Tuning an antibody against a bacterial dehydratase

The target was a putative bacterial pterin-4-alpha-carbinolamine dehydratase: MSKTLSDTDLTTALADLTGWAQDGRAIHRSFKFADFPAAWGFMTRVALMAEKADHHPDWSNSYNRVEVALTSHDAGGVTERDIALAKKINAALES

The starting binder was an antibody Fv: VH: QVQLVQSGAEVKKPGASVKVSCKAFGYTFTDYEIHWVRQAPGQGLEWVGWINPGDGKTNYAQKFQGRVTMTRDTSISTAYMELSRLRSDDTAVYYCARDGPTLPFLLIWGQGTMVTVSS VL: DIQMTQSPSSVSASVGDRVTIACRASESTWGSRNWYQQRPGKAPQLLIYATNHLQSGVPSRFSGSGSGTDFTLTINSLQPEDFATYYCQQDYNHKVTFGGGTKLEIK

Modelled complex:
Amino acid sequence: MSKTLSDTDLTTALADLTGWAQDGRAIHRSFKFADFPAAWGFMTRVALMAEKADHHPDWSNSYNRVEVALTSHDAGGVTERDIALAKKINAALES
Amino acid sequence: QVQLVQSGAEVKKPGASVKVSCKAFGYTFTDYEIHWVRQAPGQGLEWVGWINPGDGKTNYAQKFQGRVTMTRDTSISTAYMELSRLRSDDTAVYYCARDGPTLPFLLIWGQGTMVTVSS
Amino acid sequence: DIQMTQSPSSVSASVGDRVTIACRASESTWGSRNWYQQRPGKAPQLLIYATNHLQSGVPSRFSGSGSGTDFTLTINSLQPEDFATYYCQQDYNHKVTFGGGTKLEIK
Repeated sequence: MSKTLSDTDLTTALADLTGWAQDGRAIHRSFKFADFPAAWGFMTRVALMAEKADHHPDWSNSYNRVEVALTSHDAGGVTERDIALAKKINAALES
Repeated sequence: QVQLVQSGAEVKKPGASVKVSCKAFGYTFTDYEIHWVRQAPGQGLEWVGWINPGDGKTNYAQKFQGRVTMTRDTSISTAYMELSRLRSDDTAVYYCARDGPTLPFLLIWGQGTMVTVSS
Repeated sequence: DIQMTQSPSSVSASVGDRVTIACRASESTWGSRNWYQQRPGKAPQLLIYATNHLQSGVPSRFSGSGSGTDFTLTINSLQPEDFATYYCQQDYNHKVTFGGGTKLEIK
């Protein structure tokens, strides 16, 4: 069972995660794309990553926008698993 | 250089229309939204709406619905905002702004176009 | 639509002071929260995005924080160039909303 990050550790982790911010017991990022196909392609890549990691986001999509929240429900907050997945999600923009 | 260059100042009478242009330089025009934001003298920023130059889709603030039309001409990388049935409280500087690459913020701003509506 | 309430509307401060500007959204959302600086006669410039990320070139004396409906901009050790108007902004559900602005004046 992963432990929730301290406030200091979370602040440090977020400094390296472009666009992610803490929101309550989660971290969240808004993503914007040129159109729906681009957004959907991104979501498809993220879905495969999430399944491989056995760690799934709370997320929504509206046209060219994707809202992604990550939290570890079993720990009641943000853990290293959320940070690791957030890094992979950001890397998916670069591919 | 990435920049947005707007058309010059306009003076209009109440009831008229105005069309402001915003020409984009230094990037692929169809890849980014163009937003319009106005600022009345001594007042704050007010969002008018956006256009997606790629497909021409628009979204307008409710306050301007029915009075504003946003268009673009991709052959000259130019966005337009037309505001009709002008009234004195439409007097403002009108800015165009381009969003960021993957984040929803307004990164590149035009110089602004003063529109004065007076009798 | 989201409404943004920004306070104070103006603040008078001296070079070297610490200033905090607050913004409250009418709803708790996951939307992006940004801060802009506007100098007199100039277009706004992006200062902070996604609550607490500094835009490239922004000095470290600026910081942002917040969660839920409440967000702040803090300026540590004010410099002469910081006397400007500041706007919070939220992008949610394809719409943009600005706060009313805070004019920061030299005392």

The site centered on target strands carrying an acidic Asp23 and the basic Arg29, Lys32 and Arg65, bordered by loops and helices. The antibody's heavy chain met those basic residues and the target's Tyr63, while its light chain reached from the target loop around Gly19 across His28 to Arg65. Numbering is sequential along each chain, and residues marked heavy or light are the antibody's. All structures and outcomes here were computed, with no experiment to check them. Each candidate was compared with its parent sequence, the best design up to that point.

Light R33H gave a better predicted binder and became the parent sequence. The arginine, in CDR-L1, had only grazed target Asp23, and the histidine made no lasting contact, so the contacts did not explain the gain.

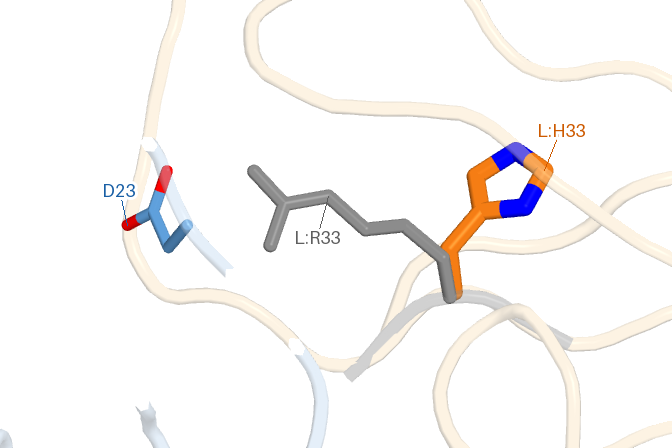
Light R33H near target Asp23, with the old side chain gray, the new one orange and the target residue blue. Only one of the repeated predictions is pictured each time, with dashes for its possible hydrogen bonds; the text goes by what most predictions agree on, which may be fewer bonds.

With heavy K57R + light W30R + light N52F, predicted affinity rose sharply, and all three were kept. Light Trp30 had hydrogen-bonded to target Asp23 and lain against His28, Asp58 and Ala69; arginine stayed against His28 and formed a salt bridge with Asp23. In CDR-L2, light Asn52 had scarcely reached target Trp20, whereas phenylalanine covered Leu14, Ala15 and Ala21. Heavy Arg57 rested on target Tyr63 as lysine had. The charge pair and nonpolar burial both plausibly helped.

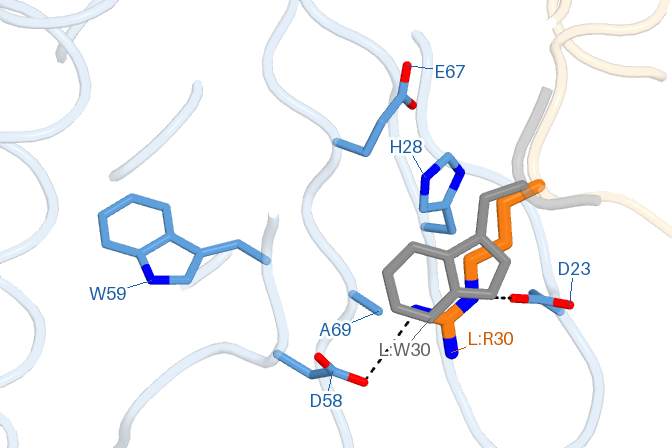
Light W30R with target Asp23, His28, Asp58 and Ala69.

The candidate heavy R57N + heavy D99F ranked far lower. Heavy Asn57 lost the packing on target Tyr63. In CDR-H3, phenylalanine still touched target Lys32 but could not replace the aspartate's salt bridge. Either loss may have mattered, despite a new contact between heavy Asp31 and target Ala34.

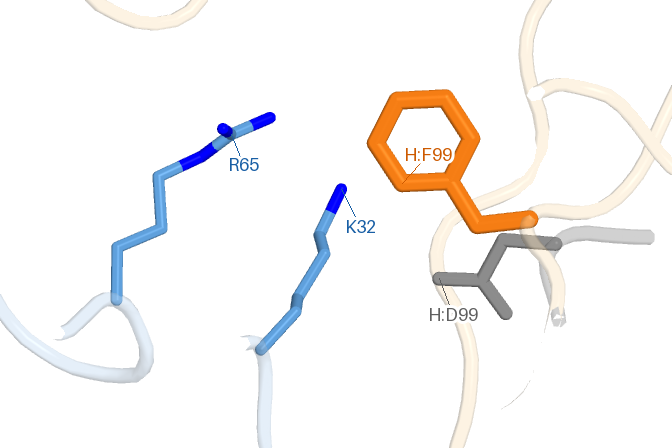
Heavy D99F beside target Lys32 and Arg65.

Computed binding went down steeply with heavy L103I + heavy P104V + light F52Q. In the parent, heavy Leu103 and Pro104 lay against target Arg29 and Ser30, and light Phe52 covered the nonpolar patch. The candidate could not be placed reliably, so its contacts were unknown. Beta-branched residues may have reshaped CDR-H3, and polar glutamine seemed ill suited to the patch.

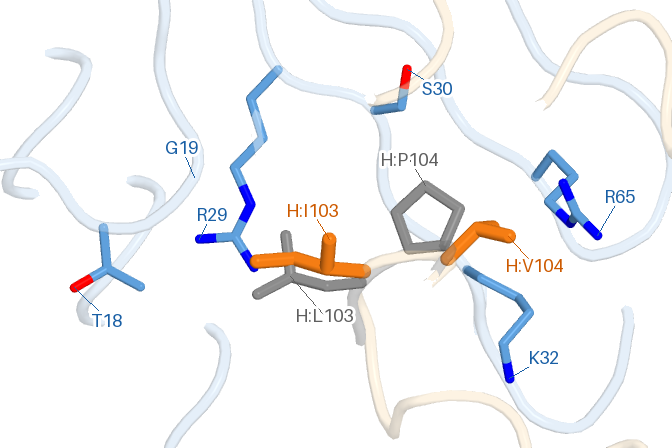
Heavy L103I + heavy P104V near target Arg29, Ser30 and Arg65.

Heavy N52H + heavy P104V + light F52Q made a much poorer predicted binder. Besides repeating two mutations, it replaced the CDR-H2 asparagine that hydrogen-bonded to target Tyr63 and the Ala34 backbone. Histidine might not match that geometry, but the modelled complex was too uncertain to tell.

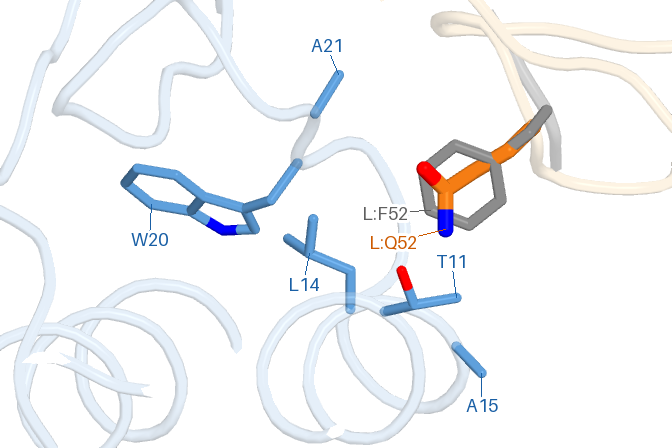
Light F52Q with target Leu14, Ala15 and Ala21.

Heavy T102F was predicted to bind far more weakly. This CDR-H3 position kept its backbone hydrogen bond with target Lys32, but lost the hydrogen bond to Arg29 and the packing against Leu93. As a lone mutation, it suggested that the spot suited a small side chain offering both a hydroxyl and a methyl group.

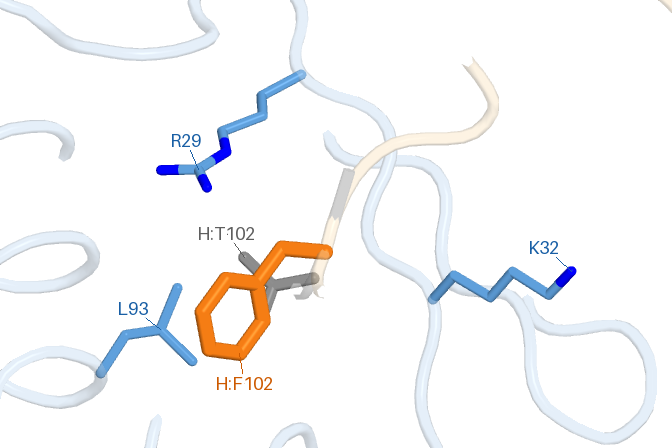
Heavy T102F among target Arg29, Lys32 and Leu93.

For heavy N52D + heavy D99L + light Y49L, predicted affinity fell a long way, and no dependable pose emerged. Leucine removed the charge that had paired with target Lys32, while aspartate lacked the amide donor of heavy Asn52 near target Ala34 and Tyr63. Light Tyr49, a framework residue, had leaned on target Thr18. Their separate costs were unresolved.

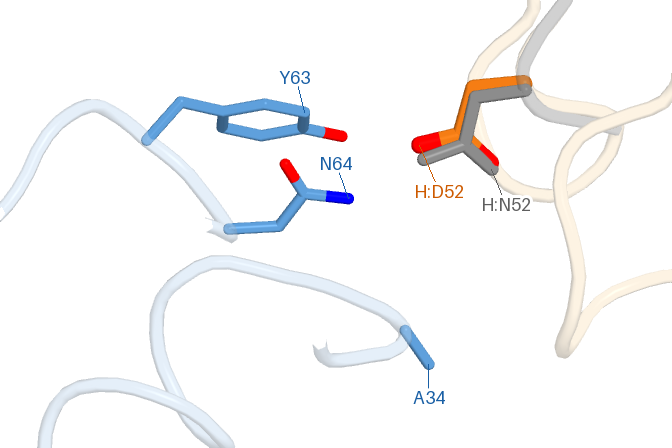
Heavy N52D laid onto the earlier design's pose, near target Ala34, Tyr63 and Asn64.

Heavy G100I + heavy T102V ranked much lower, with no trustworthy placement on the target. Heavy Gly100 had made no consistent contact, but its flexibility may have helped shape CDR-H3. Valine matched threonine's size while lacking the hydroxyl that presumably bonded to target Arg29.

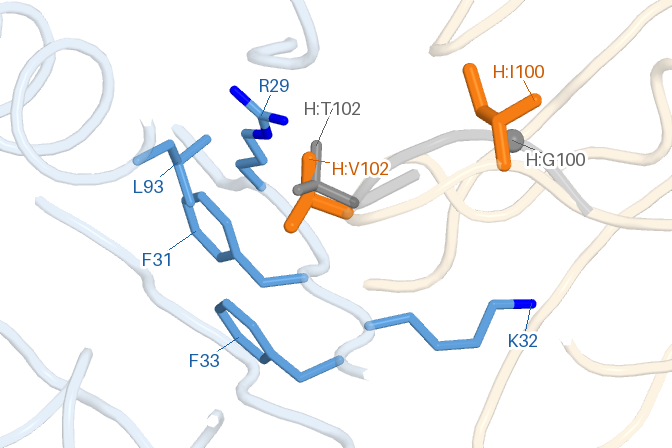
Heavy G100I + heavy T102V near target Arg29, Lys32 and Leu93.

Combining heavy E33P + heavy R57L + heavy L103Y sent computed binding far down. In this parent, heavy Glu33 of CDR-H1 formed a salt bridge with target Lys32, and the other two residues rested on target Tyr63 and Arg29. The new contacts could not be established. Proline's loss of charge and backbone constraint were possible causes, as was tyrosine's bulk.

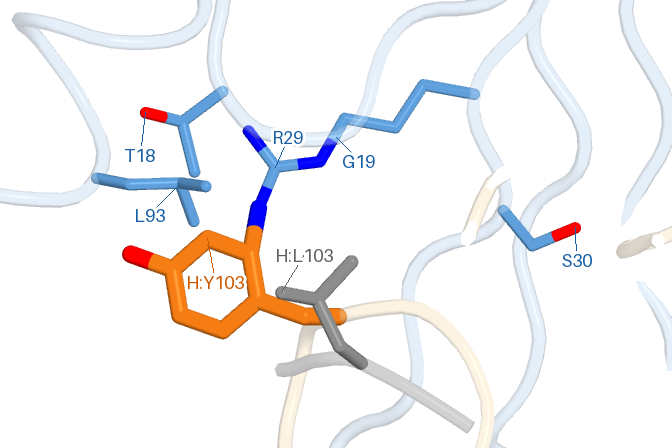
Heavy L103Y with target Thr18, Gly19 and Arg29.

On its own, heavy E33Y was a poorer predicted binder. Tyrosine traded the salt bridge with target Lys32 for packing and a hydrogen bond at Asn64. Nearby, heavy Gly100 gained a backbone bond to target Lys32, and heavy Asn52 lost its bond to Tyr63. An acid apparently suited this basic neighborhood better than a large ring.

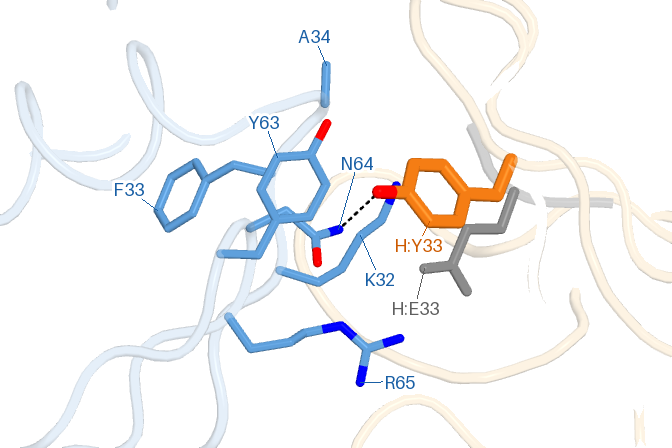
Heavy E33Y beside target Lys32, Tyr63 and Asn64.

Predicted affinity fell sharply with heavy T30I + heavy D31Y + light Y49R. The two CDR-H1 residues had only brushed target Ala34, and light Tyr49 had touched Thr18. Those modest contacts did not account for so large a drop, and the new pose was too doubtful to interpret.

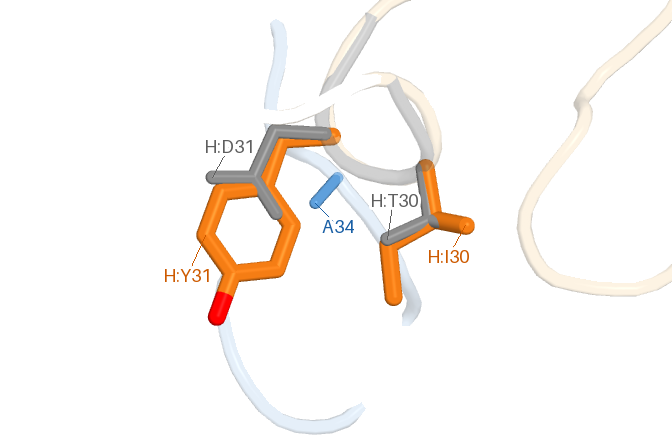
Heavy T30I + heavy D31Y laid onto the earlier design's pose, near target Ala34.

Heavy L103E + light G31T was predicted to bind more tightly and became the parent sequence. Where leucine had simply lain against target Arg29, glutamate formed a salt bridge. Light Gly31 had lacked a stable contact, but threonine nestled against target Ala21 and Asp23 and hydrogen-bonded to His28. Light Asp91 also gained a backbone bond to target Arg65, while light Tyr49 left Thr18. Matching a charge, filling a gap or both could explain the gain.

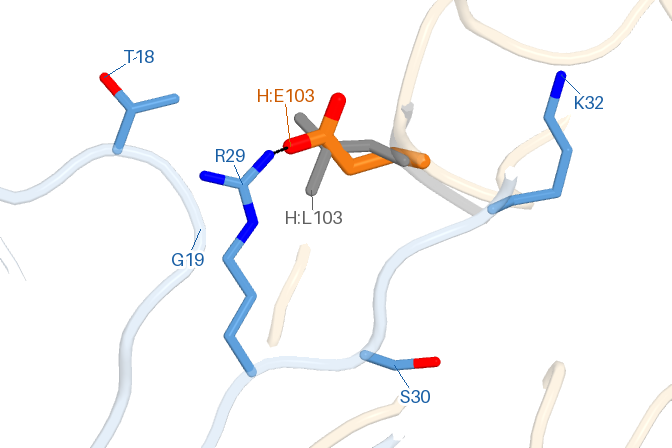
Heavy L103E near target Arg29, Ser30 and Lys32.

The candidate heavy P104L + light R30H + light D91E ranked far lower. Leucine extended the proline's contact with target Arg65 to Ser30 and Lys32. Light Glu91 swapped a backbone bond for a salt bridge with target Arg65, which also paired with heavy Glu33. However, light His30 offered target Asp23 a hydrogen bond and packing in place of a salt bridge. Light Thr31 also lost its hold on target Ala21 and His28, and light Phe52 left Ala15. These losses seemingly outweighed the added contacts.

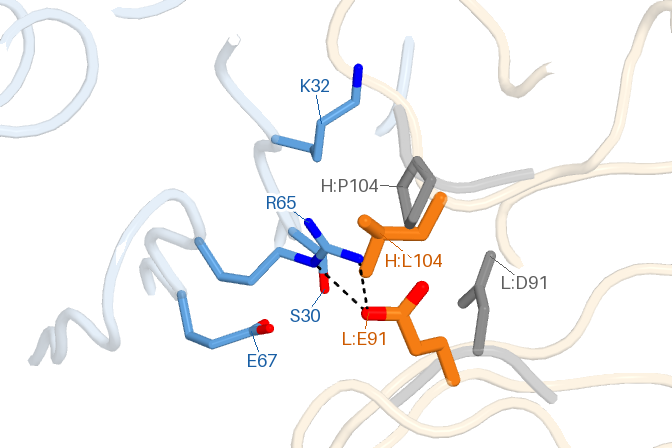
Heavy P104L + light D91E with target Ser30, Lys32 and Arg65.

Light T31G + light F52V produced a much poorer predicted binder. Glycine gave up the threonine's contacts with target Ala21, Asp23 and His28 and just skimmed Ser30. Valine fell short of the target's nonpolar patch, only grazing Trp20. Shrinking both side chains probably left too little light-chain surface against the target.

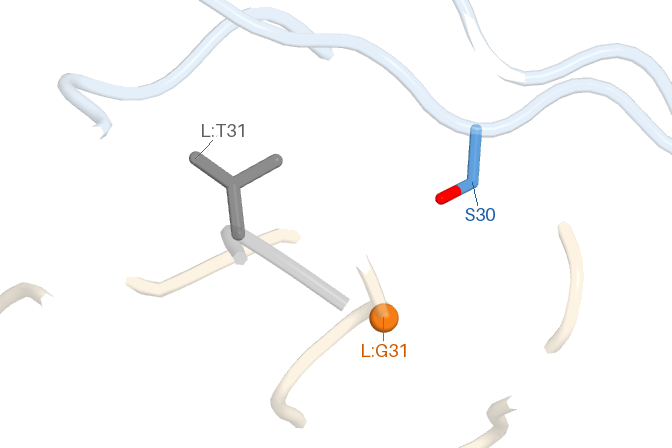
Light T31G near target Ser30, with the old binder laid onto the new pose.

With heavy Y32R + heavy P104V, computed binding went down markedly. Tyrosine had lightly touched target Lys32 and proline had rested on Arg65, but neither replacement held a contact. Losing proline may have loosened CDR-H3, and the arginine may have been repelled by the basic surface.

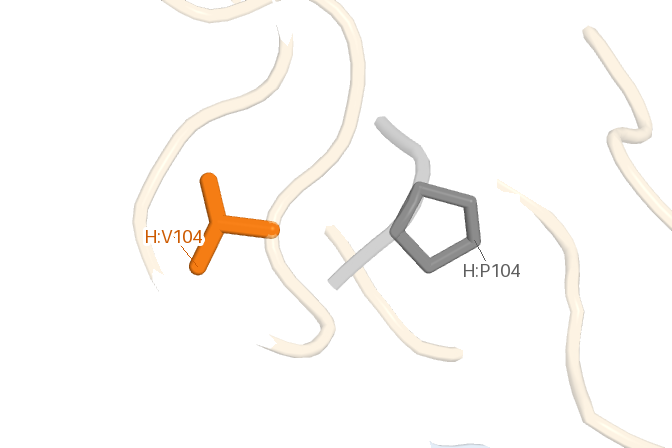
Heavy P104V, with the old binder laid onto the new pose and no target residue close enough to draw.

Heavy T102I + heavy E103F + light T31G was predicted to bind much more weakly. It replaced two polar partners of target Arg29 with hydrophobic residues and removed the threonine that bonded to target His28. That was a plausible cost, though no reliable structure was available to support it.

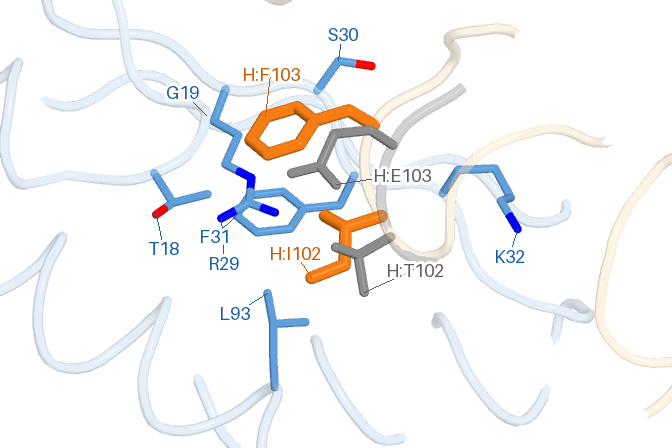
Heavy T102I + heavy E103F laid onto the earlier design's pose, near target Arg29, Lys32 and Leu93.

Predicted affinity rose with light H33R + light T51V + light D91S, and the set was kept. Valine settled against target Ala21, which threonine had hardly reached. In CDR-L3, serine preserved the backbone bond to target Arg65, an interaction that needs no acidic side chain. The restored light Arg33, like the histidine, held no contact. Better nonpolar packing may have contributed, but no mutation was isolated.

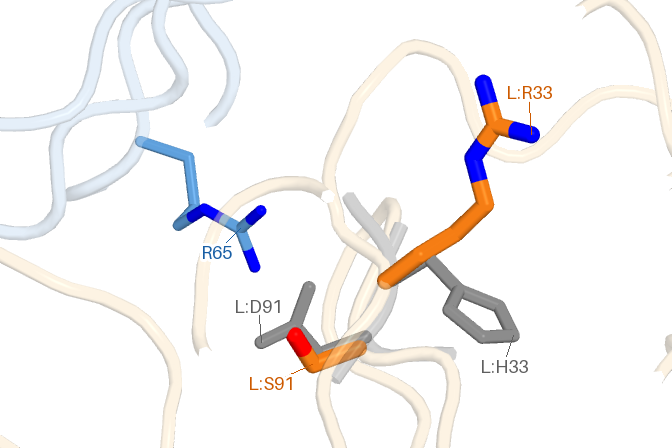
Light D91S + light H33R with target Arg65.

Heavy P104E + light F52Y ranked far lower. Glutamate replaced the proline's packing on target Ser30 and Arg65 with a salt bridge to Arg65. Tyrosine kept target Leu14 and Ala21 and bonded to the Trp20 backbone, but lost Ala15. Target Arg65 gained other partners too, yet heavy Asn52, light Val51 and light Ser91 each lost a contact, suggesting that the new polar bonds came at the expense of overall fit.

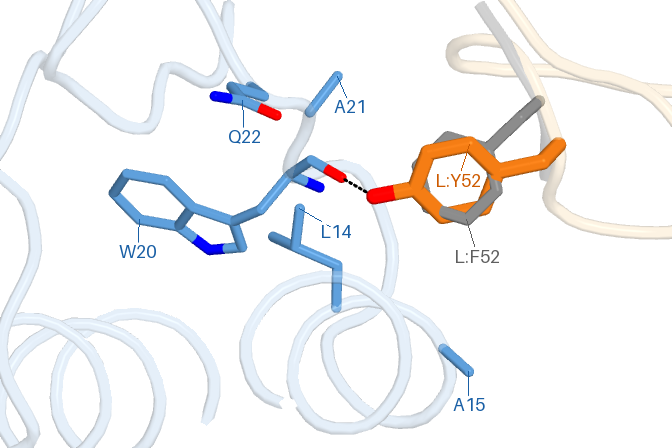
Light F52Y beside target Leu14, Ala15, Trp20 and Ala21.

The best design carried heavy K57R + L103E and light W30R + G31T + T51V + N52F + D91S. It was a far better predicted binder than the start, with a confidently modelled interface.

Its sequence was: VH: QVQLVQSGAEVKKPGASVKVSCKAFGYTFTDYEIHWVRQAPGQGLEWVGWINPGDGRTNYAQKFQGRVTMTRDTSISTAYMELSRLRSDDTAVYYCARDGPTEPFLLIWGQGTMVTVSS VL: DIQMTQSPSSVSASVGDRVTIACRASESTRTSRNWYQQRPGKAPQLLIYAVFHLQSGVPSRFSGSGSGTDFTLTINSLQPEDFATYYCQQSYNHKVTFGGGTKLEIK

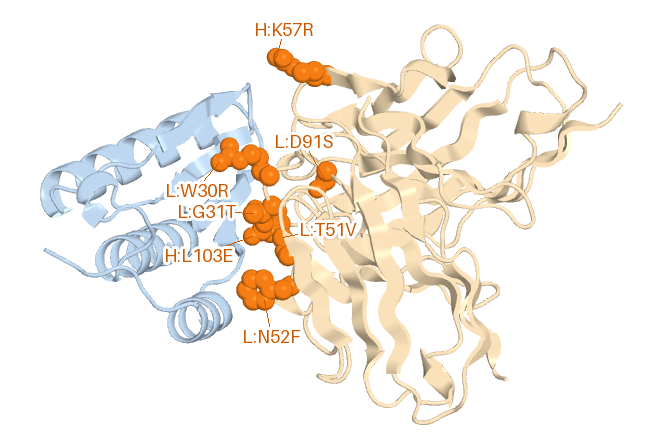
The whole final complex, with the target pale blue, the binder pale orange and side chains that differ from the start as orange spheres.

On the heavy chain, the predictions favored well-placed acids: Asp99 against target Lys32, Glu103 against target Arg29, and Glu33 over tyrosine near target Asn64. They also favored small, polar heavy Thr102 by target Arg29 and Leu93, the strongest preference seen in a single mutation. Every candidate that replaced heavy Pro104 or heavy Asn52 ranked far lower, though always with other mutations present.

On the light chain, they favored Arg30 opposite target Asp23, Thr31 bonded to target His28, and hydrophobic Val51 and Phe52 over the target patch of Leu14, Ala15 and Ala21, all of which arrived in combinations. They argued against putting bulky hydrophobic residues in place of the heavy chain's polar contacts, making light Phe52 smaller or more polar, and adding salt bridges to target Arg65 at the cost of contacts elsewhere.